The target is 3-hydroxyacyl-ACP dehydratase from Campylobacterota: MTNILTDGLYEIISLDKEAVELQLSDASHPVFKAHFENNPLLPGFLQLDIIAEILDKEVEAIINTKFMKPILPGMCIKYLLSKTKRGQRVQIFDRESNTVSDMRISWQDR

The starting binder is a nanobody, numbered sequentially along its chain: EVQLVESGGGLVQPGGSLRLSCAASGVTDPIIGMGWFRQAPGKGREFVATHRYVLNDERTNYADSVKGRFTISRDNAGNSVYLQMNSLRAEDTAVYYCLFRVIPLRRSGETYDYWGQGTQVTVSS

Modelled complex:
């Protein structure tokens, strides 16, 4: 079940064992249009909300985040998930395989 | 065309065991979950067991009535799901349905479920 902010925000291009590839919407989506008109980007909390809803999980805590490059409308991005001692590492890459975000979080149990 | 082939049902004594199998073919979208539901005569369809598998995140859930007696599992390819049923009781008598949940590519996170035709399990002395 998608929330109101992520509705129409992305399409799943591929999904395998540890990675998911997404096509983001163009700049007409409310997330890009209303809040970030002069510099539209995908905010960090939505980067996590997207993967959280795909996993049907909720973020418990954000341990740290690094945002190397903005994620822009229309981009194709790849999430790579790996386990850490204290939770989950979430890396996001662009089409050129450059790291654009690297986050460490913990999930709530369900 | 997607087809689910169920097998392993039958007649068994109380305390006995059965192993149900369900093989999916023709599925082109990623399978992210699988499960078993059952329907006893005169009752609604009830949850038995599920196994969810997405991005190396595996979760297995059981109905309280079957915990410790039933075990859900899958093959490595994720095209077959199994239900090992031990210590069977008369109240386990039902038609058992397998379920495969997929996430259609080029869709905004929406899932779709494929259901089997059902296999009869009868537990009777």
């Amino acid at each position: 079940m998608t929330n109101i902010l992520t509705d129409g925000l992305y399409e799943i291009i591929s999904l395998d064992k540890e990675a998911v590839e997404l096509q983001l919407s163009d700049a007409s989506h409310p997330v890009f249009k209303a809040h970030f008109e002069n510099n539209p980007l995908l905010p960090g909390f939505l980067q996590l909300d997207i993967i959280a809803e795909i996993l049907d999980k909720e973020v418990e805590a954000i341990i740290n985040t690094k945002f190397m490059k903005p994620i822009l409308p229309g981009m194709c991005i790849k999430y790579l998930l790996s386990k850490t001692k204290r939770g989950q590492r979430v890396q996001i890459f662009d089409r050129e395989s450059n790291t654009v975000s690297d986050m460490r979080i913990s999930w709530q149990d369900r | 065309e997607v087809q689910l082939v169920e097998s392993g049902g039958g007649l068994v004594q109380p305390g006995g065991s059965l192993r149900l199998s369900c093989a999916a073919s023709g599925v082109t979208d990623p399978i992210i979950g699988m499960g078993w539901f059952r329907q006893a005569p005169g009752k609604g369809r009830e949850f038995v067991a599920t196994h969810r598998y997405v991005l190396n995140d595996e979760r297995t859930n059981y109905a309280d009535s079957v915990k410790g007696r039933f075990t859900i599992s899958r093959d490595n390819a994720g095209n077959s799901v199994y239900l090992q049923m031990n210590s069977l009781r008369a109240e386990d008598t039902a038609v058992y349905y397998c379920l495969f949940r997929v996430i259609p590519l080029r869709r905004s996170g929406e899932t779709y479920d494929y259901w089997g035709q059902g296999t009869q399990v009868t537990v009777s002395s």

All structures and effects on binding described here come from computation, not experiment.

## Mutant 1: G109D

The binder's G109, in CDR3, only grazes the target's Y10 and I12. With aspartate there, predicted binding is weaker, and the starting design remains the baseline. The mutant cannot be placed reliably on the target, but a charge is probably unwelcome beside these largely nonpolar side chains.

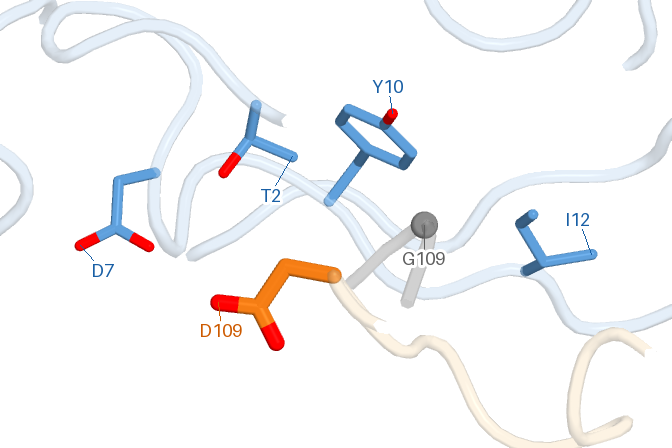
G109D overlaid on the baseline pose near target Y10 and I12, with the old side chain gray, the new one orange and target residues blue. Dashes in these pictures mark polar contacts in a single prediction; the text goes by what most predictions agree on, which may be fewer bonds.

## Mutant 2: R52N, L55A

In CDR2, R52 lies against the target's L55 and hydrogen-bonds to the backbone of I54 and L55. The binder's own L55 nestles among target L15, E18, A19, V20, L55 and L81. The pair brings a large predicted loss and is dropped. No dependable pose emerges. Alanine would leave much of the leucine's pocket empty, though losing the arginine could also matter.

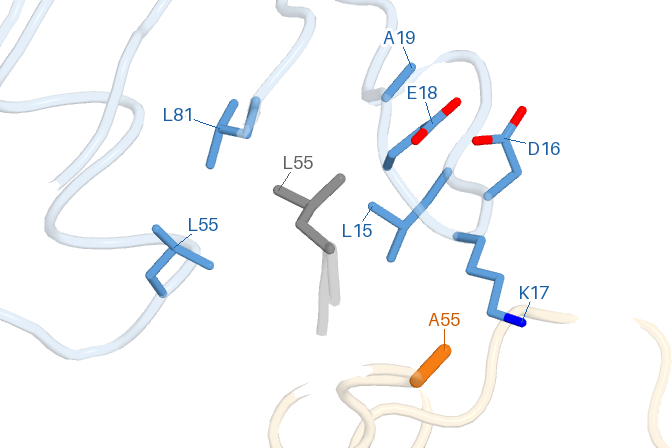
L55A overlaid on the baseline pose among target L15, A19, L55 and L81.

## Mutant 3: L105P

L105 in CDR3 rests along target I12, I13 and S14. Proline is predicted to be damaging, so leucine stays. The binding geometry becomes uncertain. Proline offers less nonpolar reach and restricts the backbone, either of which could disturb the loop's fit along this strand.

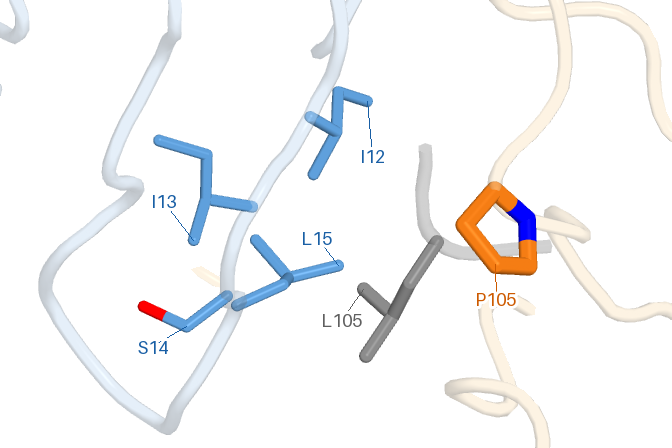
L105P overlaid on the baseline pose beside target I12, I13 and S14.

## Mutant 4: S108G

The binder's S108 hydrogen-bonds to the backbone of target Y10. Predicted binding is essentially unchanged, and the baseline stands. Glycine only brushes Y10 and I12, while binder L55 gains a backbone hydrogen bond with target K17. The serine's bond seems to add little, or its loss is offset.

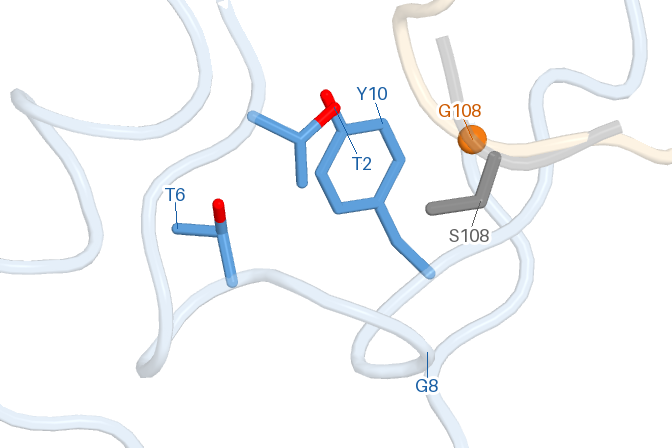
S108G near target G8 and Y10.

## Mutant 5: Y53L, L55I, I103P, L105S

In the baseline, Y53 leans on target K17, L55 fills its pocket, I103 touches target I12, and L105 follows I12 through S14. Together the mutations are predicted to be very damaging, and none is kept. There is no trustworthy pose to inspect. Nonpolar contacts in both CDR2 and CDR3 are altered at once, so even the conservative-looking L55I cannot be judged separately.

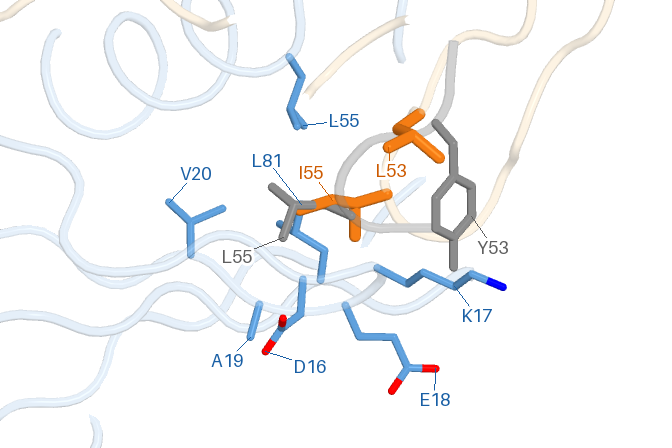
L55I and Y53L near target K17, A19, V20 and L55.

## Mutant 6: G33A, M34V, R106G, S108N

G33 and M34 in CDR1 have no consistent contact with the target. R106 touches target I13 and forms a backbone hydrogen bond with I12, while S108 bonds to the backbone of Y10. The result is a predicted gain, and this mutant becomes the baseline.

G106 keeps the bond to I12, which needs no side chain, and N108 settles against Y10. A33 and V34 remain out of contact. Binder L55 adds backbone hydrogen bonds to target K17 and Q88, V54 shifts from target L55 to L15, and a few other contacts fade. The loops may be seated better overall, but no single mutation can take the credit.

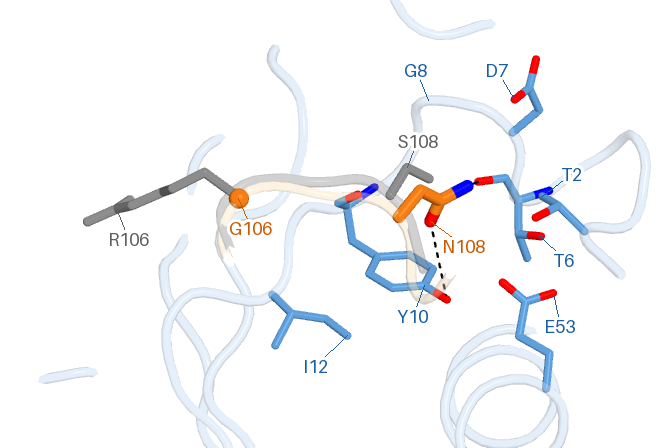
S108N and R106G near target G8, Y10 and I12.

## Mutant 7: R52N, N108L

R52 touches target L55 and bonds to its backbone, and N108 lies against target Y10. Predicted binding is much weaker, so both mutations are discarded. The complex is too uncertain to read. Asparagine may be too short to replace the arginine, and leucine has no side-chain hydrogen-bonding group. R52N has now appeared in two large predicted losses, each time with another mutation.

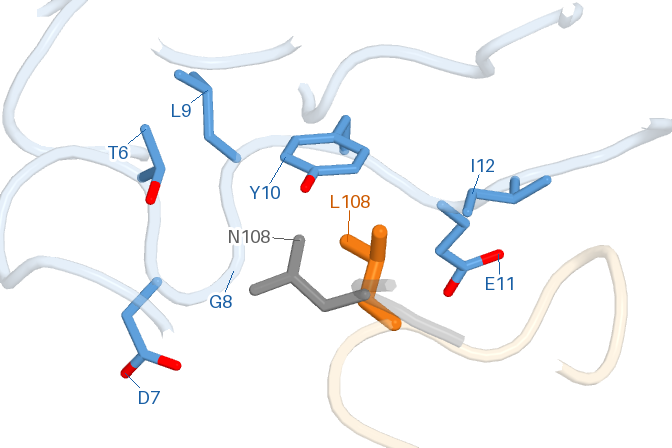
N108L overlaid on the baseline pose near target G8 and Y10.

## Mutant 8: G109L

The binder's G109 makes only glancing contact with target I12. Leucine is predicted to be advantageous and joins the baseline. It reaches target Y10, I12, E53 and I54, and neighboring N108 gains a hydrogen bond to the backbone of target G8. Leucine probably covers a mostly nonpolar patch that glycine left open. That also fits mutant 1, where a charged side chain at this position weakened predicted binding.

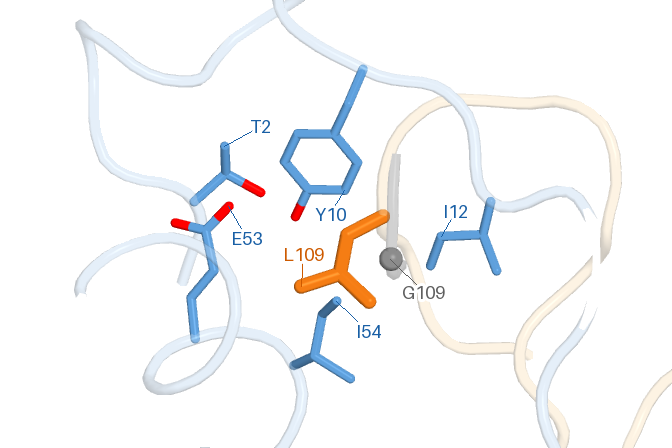
G109L among target Y10, I12, E53 and I54.

## Mutant 9: Y53S

In this baseline, the binder's Y53 has no persistent target contact. Serine produces a large predicted loss, and tyrosine is retained. S53 makes no contact either, but binder V54 and I103 lose hold of target L15, and binder L55 loses its bond to Q88. Direct contacts do not explain the result; the aromatic ring may help support the binding loops.

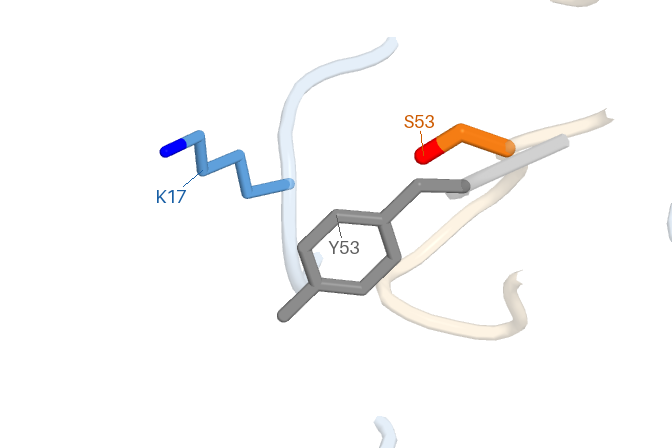
Y53S near target K17.

## Mutant 10: R101K, N108G

R101 in CDR3 makes no lasting contact, whereas N108 hydrogen-bonds to the backbone of target G8. The combination is predicted to be strongly damaging and is set aside. K101 stays clear of the target, and G108 merely skims I12. Binder L55 and N56 also lose contact with target E18, as I103 does with L15. The missing asparagine bond is a plausible cause, though this pair alone cannot establish it.

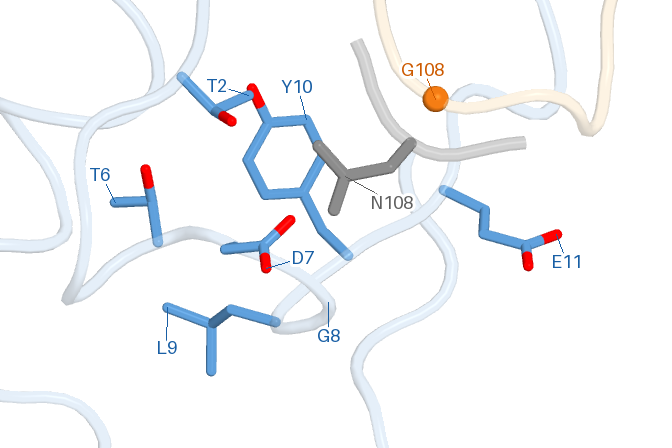
N108G near target G8 and Y10.

## Mutant 11: L55Q, R107N, N108Y, L109R

Binder L55 occupies its pocket, R107 and N108 bond to the backbone of target I12 and G8 respectively, and L109 covers the patch around I12 and I54. Predicted binding falls sharply, leaving the baseline in place. No convincing arrangement is found. Swapping two well-packed leucines for polar or charged residues is probably costly, but the four effects cannot be separated.

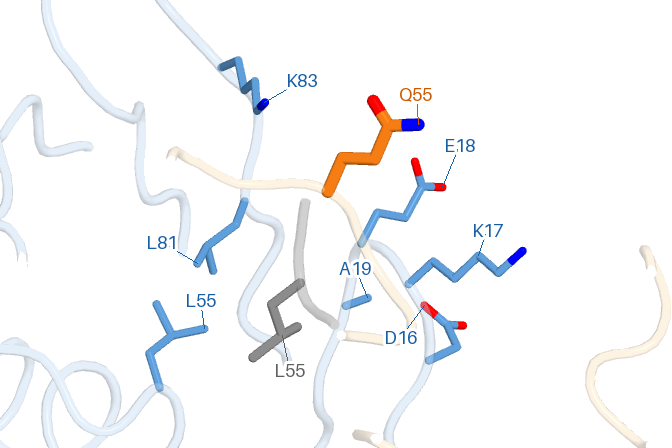
L55Q overlaid on the baseline pose among target A19, L55 and L81.

## Mutant 12: R101K

The binder's R101, which has no steady partner on the target, now changes alone. Lysine is predicted to be tolerated, with no clear gain, and is not adopted. It keeps the positive charge and likewise makes no contact. This points to N108G as the main source of the predicted loss in mutant 10. Glycine at 108 was neutral in mutant 4, but there it replaced serine in a different loop sequence.

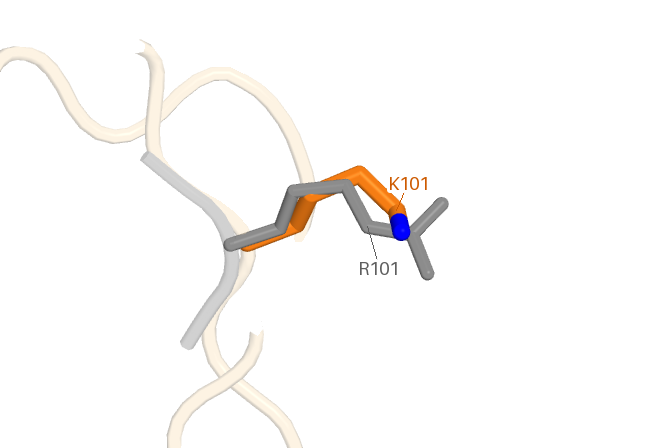
R101K, with no target residue close enough to be shown.

## Mutant 13: L55G, I103V

Binder L55 sits in its pocket with backbone bonds to target K17 and Q88, and I103 touches target L15. A large predicted loss follows, and neither mutation is kept. The mutant has no well-defined pose. Glycine would empty the pocket and loosen CDR2, which seems more serious than trimming one carbon from isoleucine, although neither is tested alone.

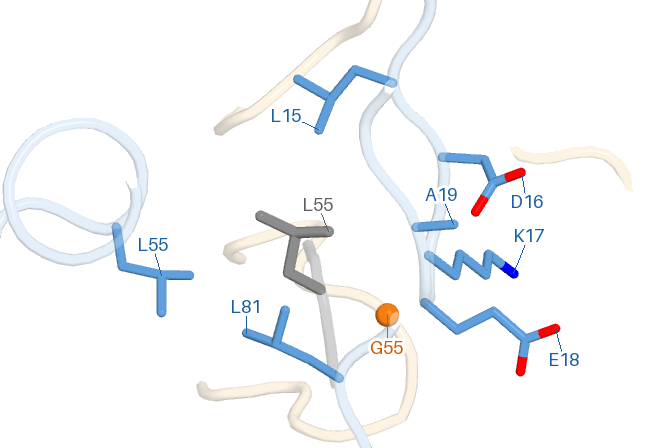
L55G overlaid on the baseline pose among target L15, A19, L55 and L81.

## Mutant 14: G106R, N108G

G106 forms a backbone hydrogen bond with target I12, and N108 bonds to the backbone of G8. Predicted binding is far weaker, so the baseline holds. R106 keeps the I12 bond and adds a salt bridge to target E11. However, G108 loses the G8 bond, R107 loses its own bond to I12, and contacts with target E18 and L15 thin out. The salt bridge apparently cannot make up for these losses, which again accompany removal of N108.

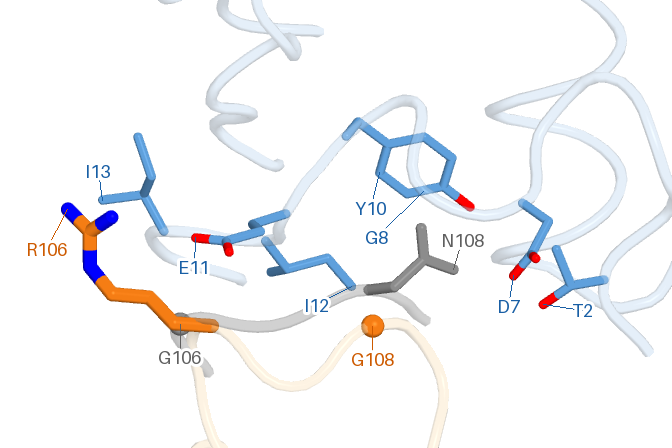
G106R and N108G near target G8, E11 and I12.

## Mutant 15: N56T

N56 in CDR2 touches target E18 and hydrogen-bonds with K17, L81 and Q88. Threonine leaves predicted binding about level and is not carried forward. It preserves the K17 backbone bond and E18 contact, lies against L81 and K83, and bonds with K83 and Q88. Binder L55 meanwhile loses its Q88 bond. One small polar residue seems to trade for another with little net effect.

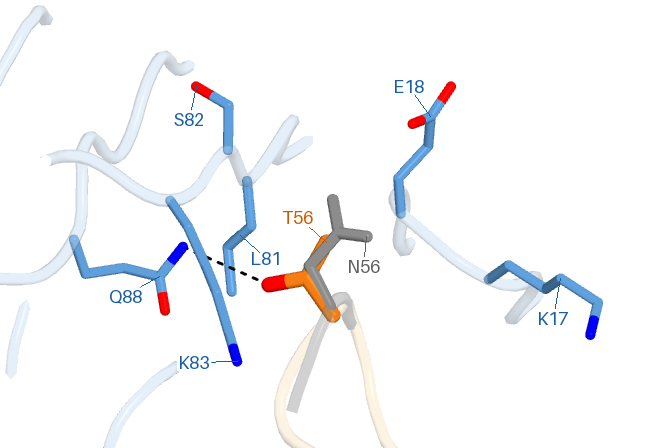
N56T among target K17, E18, L81, K83 and Q88.

## Mutant 16: I32V, V54W, L55Y, L105M

Binder I32 grazes target L15, V54 rests against it, L55 fills the adjoining pocket, and L105 touches target I12 and S14. The set is predicted to be highly damaging and is rejected. Its position on the target is unresolved. Two adjacent aromatic rings may overcrowd a site that accommodates valine and leucine, though the other mutations could contribute.

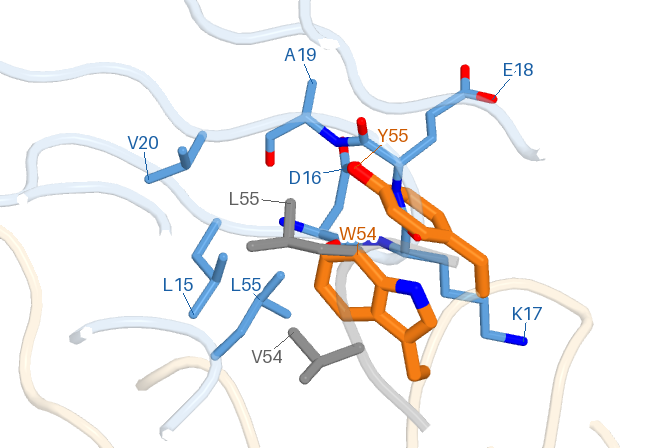
L55Y and V54W overlaid on the baseline pose near target L15, A19, V20 and L55.

## Mutant 17: P30F, I32Y

In CDR1, P30 contacts target L15 and I32 lightly brushes it. These mutations give a large predicted loss and go no further. F30 still meets L15, and Y32 bonds to the backbone of target I54. Binder L55 gains contact with target I51 but loses E18 and Q88, while I103 loses L15. The larger rings may push the other loops out of position, outweighing the new contacts.

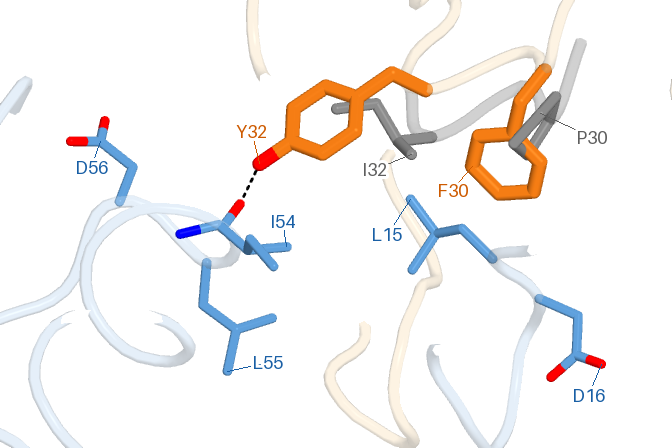
P30F and I32Y near target L15, I54 and L55.

## Mutant 18: N56A, P104R, G106R, L109G

N56 bonds with target K17, L81 and Q88, P104 has no regular contact, G106 bonds to target I12, and L109 covers its nonpolar patch. Predicted binding is much weaker, and the baseline is unchanged. A56 retains backbone bonds to K17 and Q88, R104 finds no partner, and R106 forms a salt bridge with target E11. G109 gives up nearly all the leucine's contacts, and R107 and N108 lose their hydrogen bonds. Undoing the predicted gain of mutant 8 probably explains part of the drop.

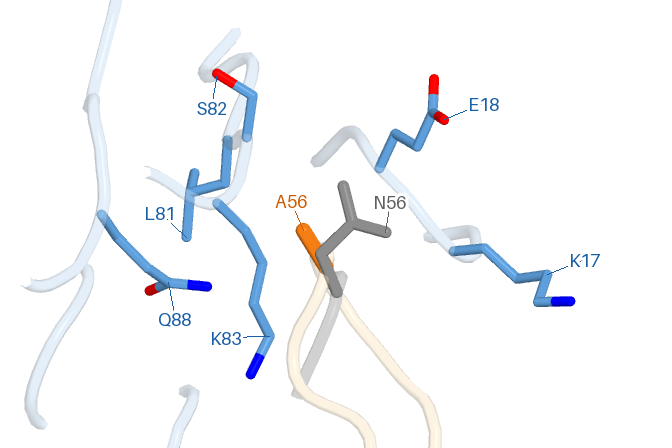
N56A near target K17, L81, S82 and Q88.

## Mutant 19: R59S, P104I

R59 in CDR2 sits close to the target's K57, another positive charge, while P104 has no stable contact. Predicted binding is stronger, and both mutations enter the baseline. Neither new residue touches the target consistently. Binder I103 regains target I12, V54 moves from target L15 to L55, and L109 loses Y10. Removing a repulsion may help, although binder R52 now approaches K57 instead. Replacing proline may also let CDR3 settle differently, and the two effects cannot be told apart.

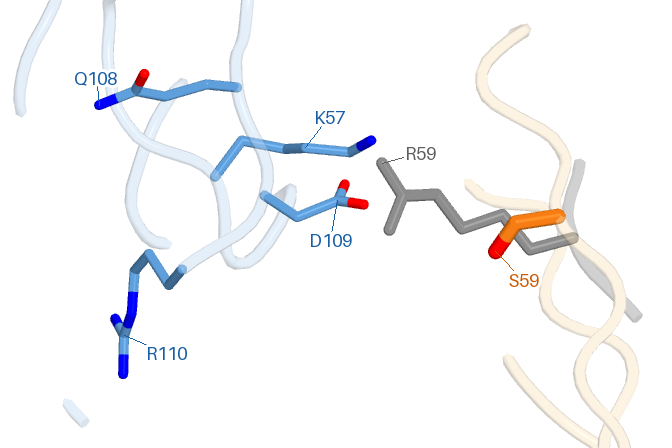
R59S near target K57 and R110.

## What the target wants

Mutant 19 is the best design overall, with a confidently modelled interface and much stronger predicted binding than the start. It carries G33A, M34V, R59S, P104I, R106G, S108N and G109L.

Its sequence is: EVQLVESGGGLVQPGGSLRLSCAASGVTDPIIAVGWFRQAPGKGREFVATHRYVLNDESTNYADSVKGRFTISRDNAGNSVYLQMNSLRAEDTAVYYCLFRVIILGRNLETYDYWGQGTQVTVSS

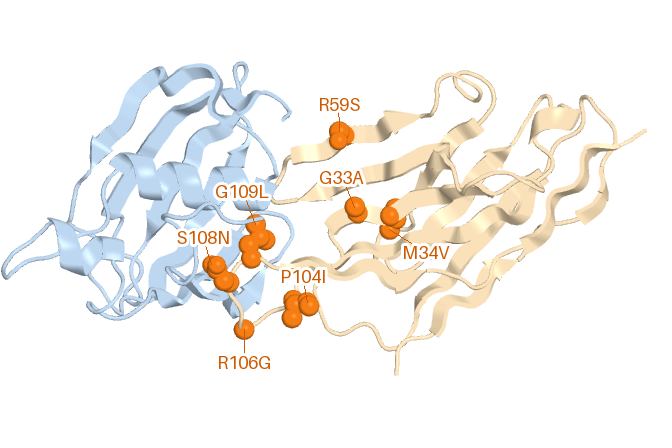
The final complex, with the target pale blue, the binder pale orange and side chains that differ from the start as orange spheres.

In CDR2, the predictions favor leucine at binder position 55, in the pocket lined by target L15, A19, V20, L55 and L81. Every mutant replacing it shows a large predicted loss, though all carry other mutations too. Beside it, position 56 accepts asparagine or threonine, and D57 forms a salt bridge with target K57. Y53 is worth keeping even when it makes no direct contact, and so, less certainly, is R52.

In CDR3, they favor nonpolar side chains at 103, 105 and 109, with leucine at 109 the clearest single predicted gain. The backbone at 106 and 107 bonds to target I12, while asparagine at 108 bonds to the backbone of G8 and Y10.

The predictions argue against aspartate at 109, proline at 105, serine at 53, glycine in place of N108, and paired aromatics at 30 and 32 or at 54 and 55. They favor a snug nonpolar fit supported by backbone hydrogen bonds, and an added salt bridge to target E11 does not rescue designs that give up those features.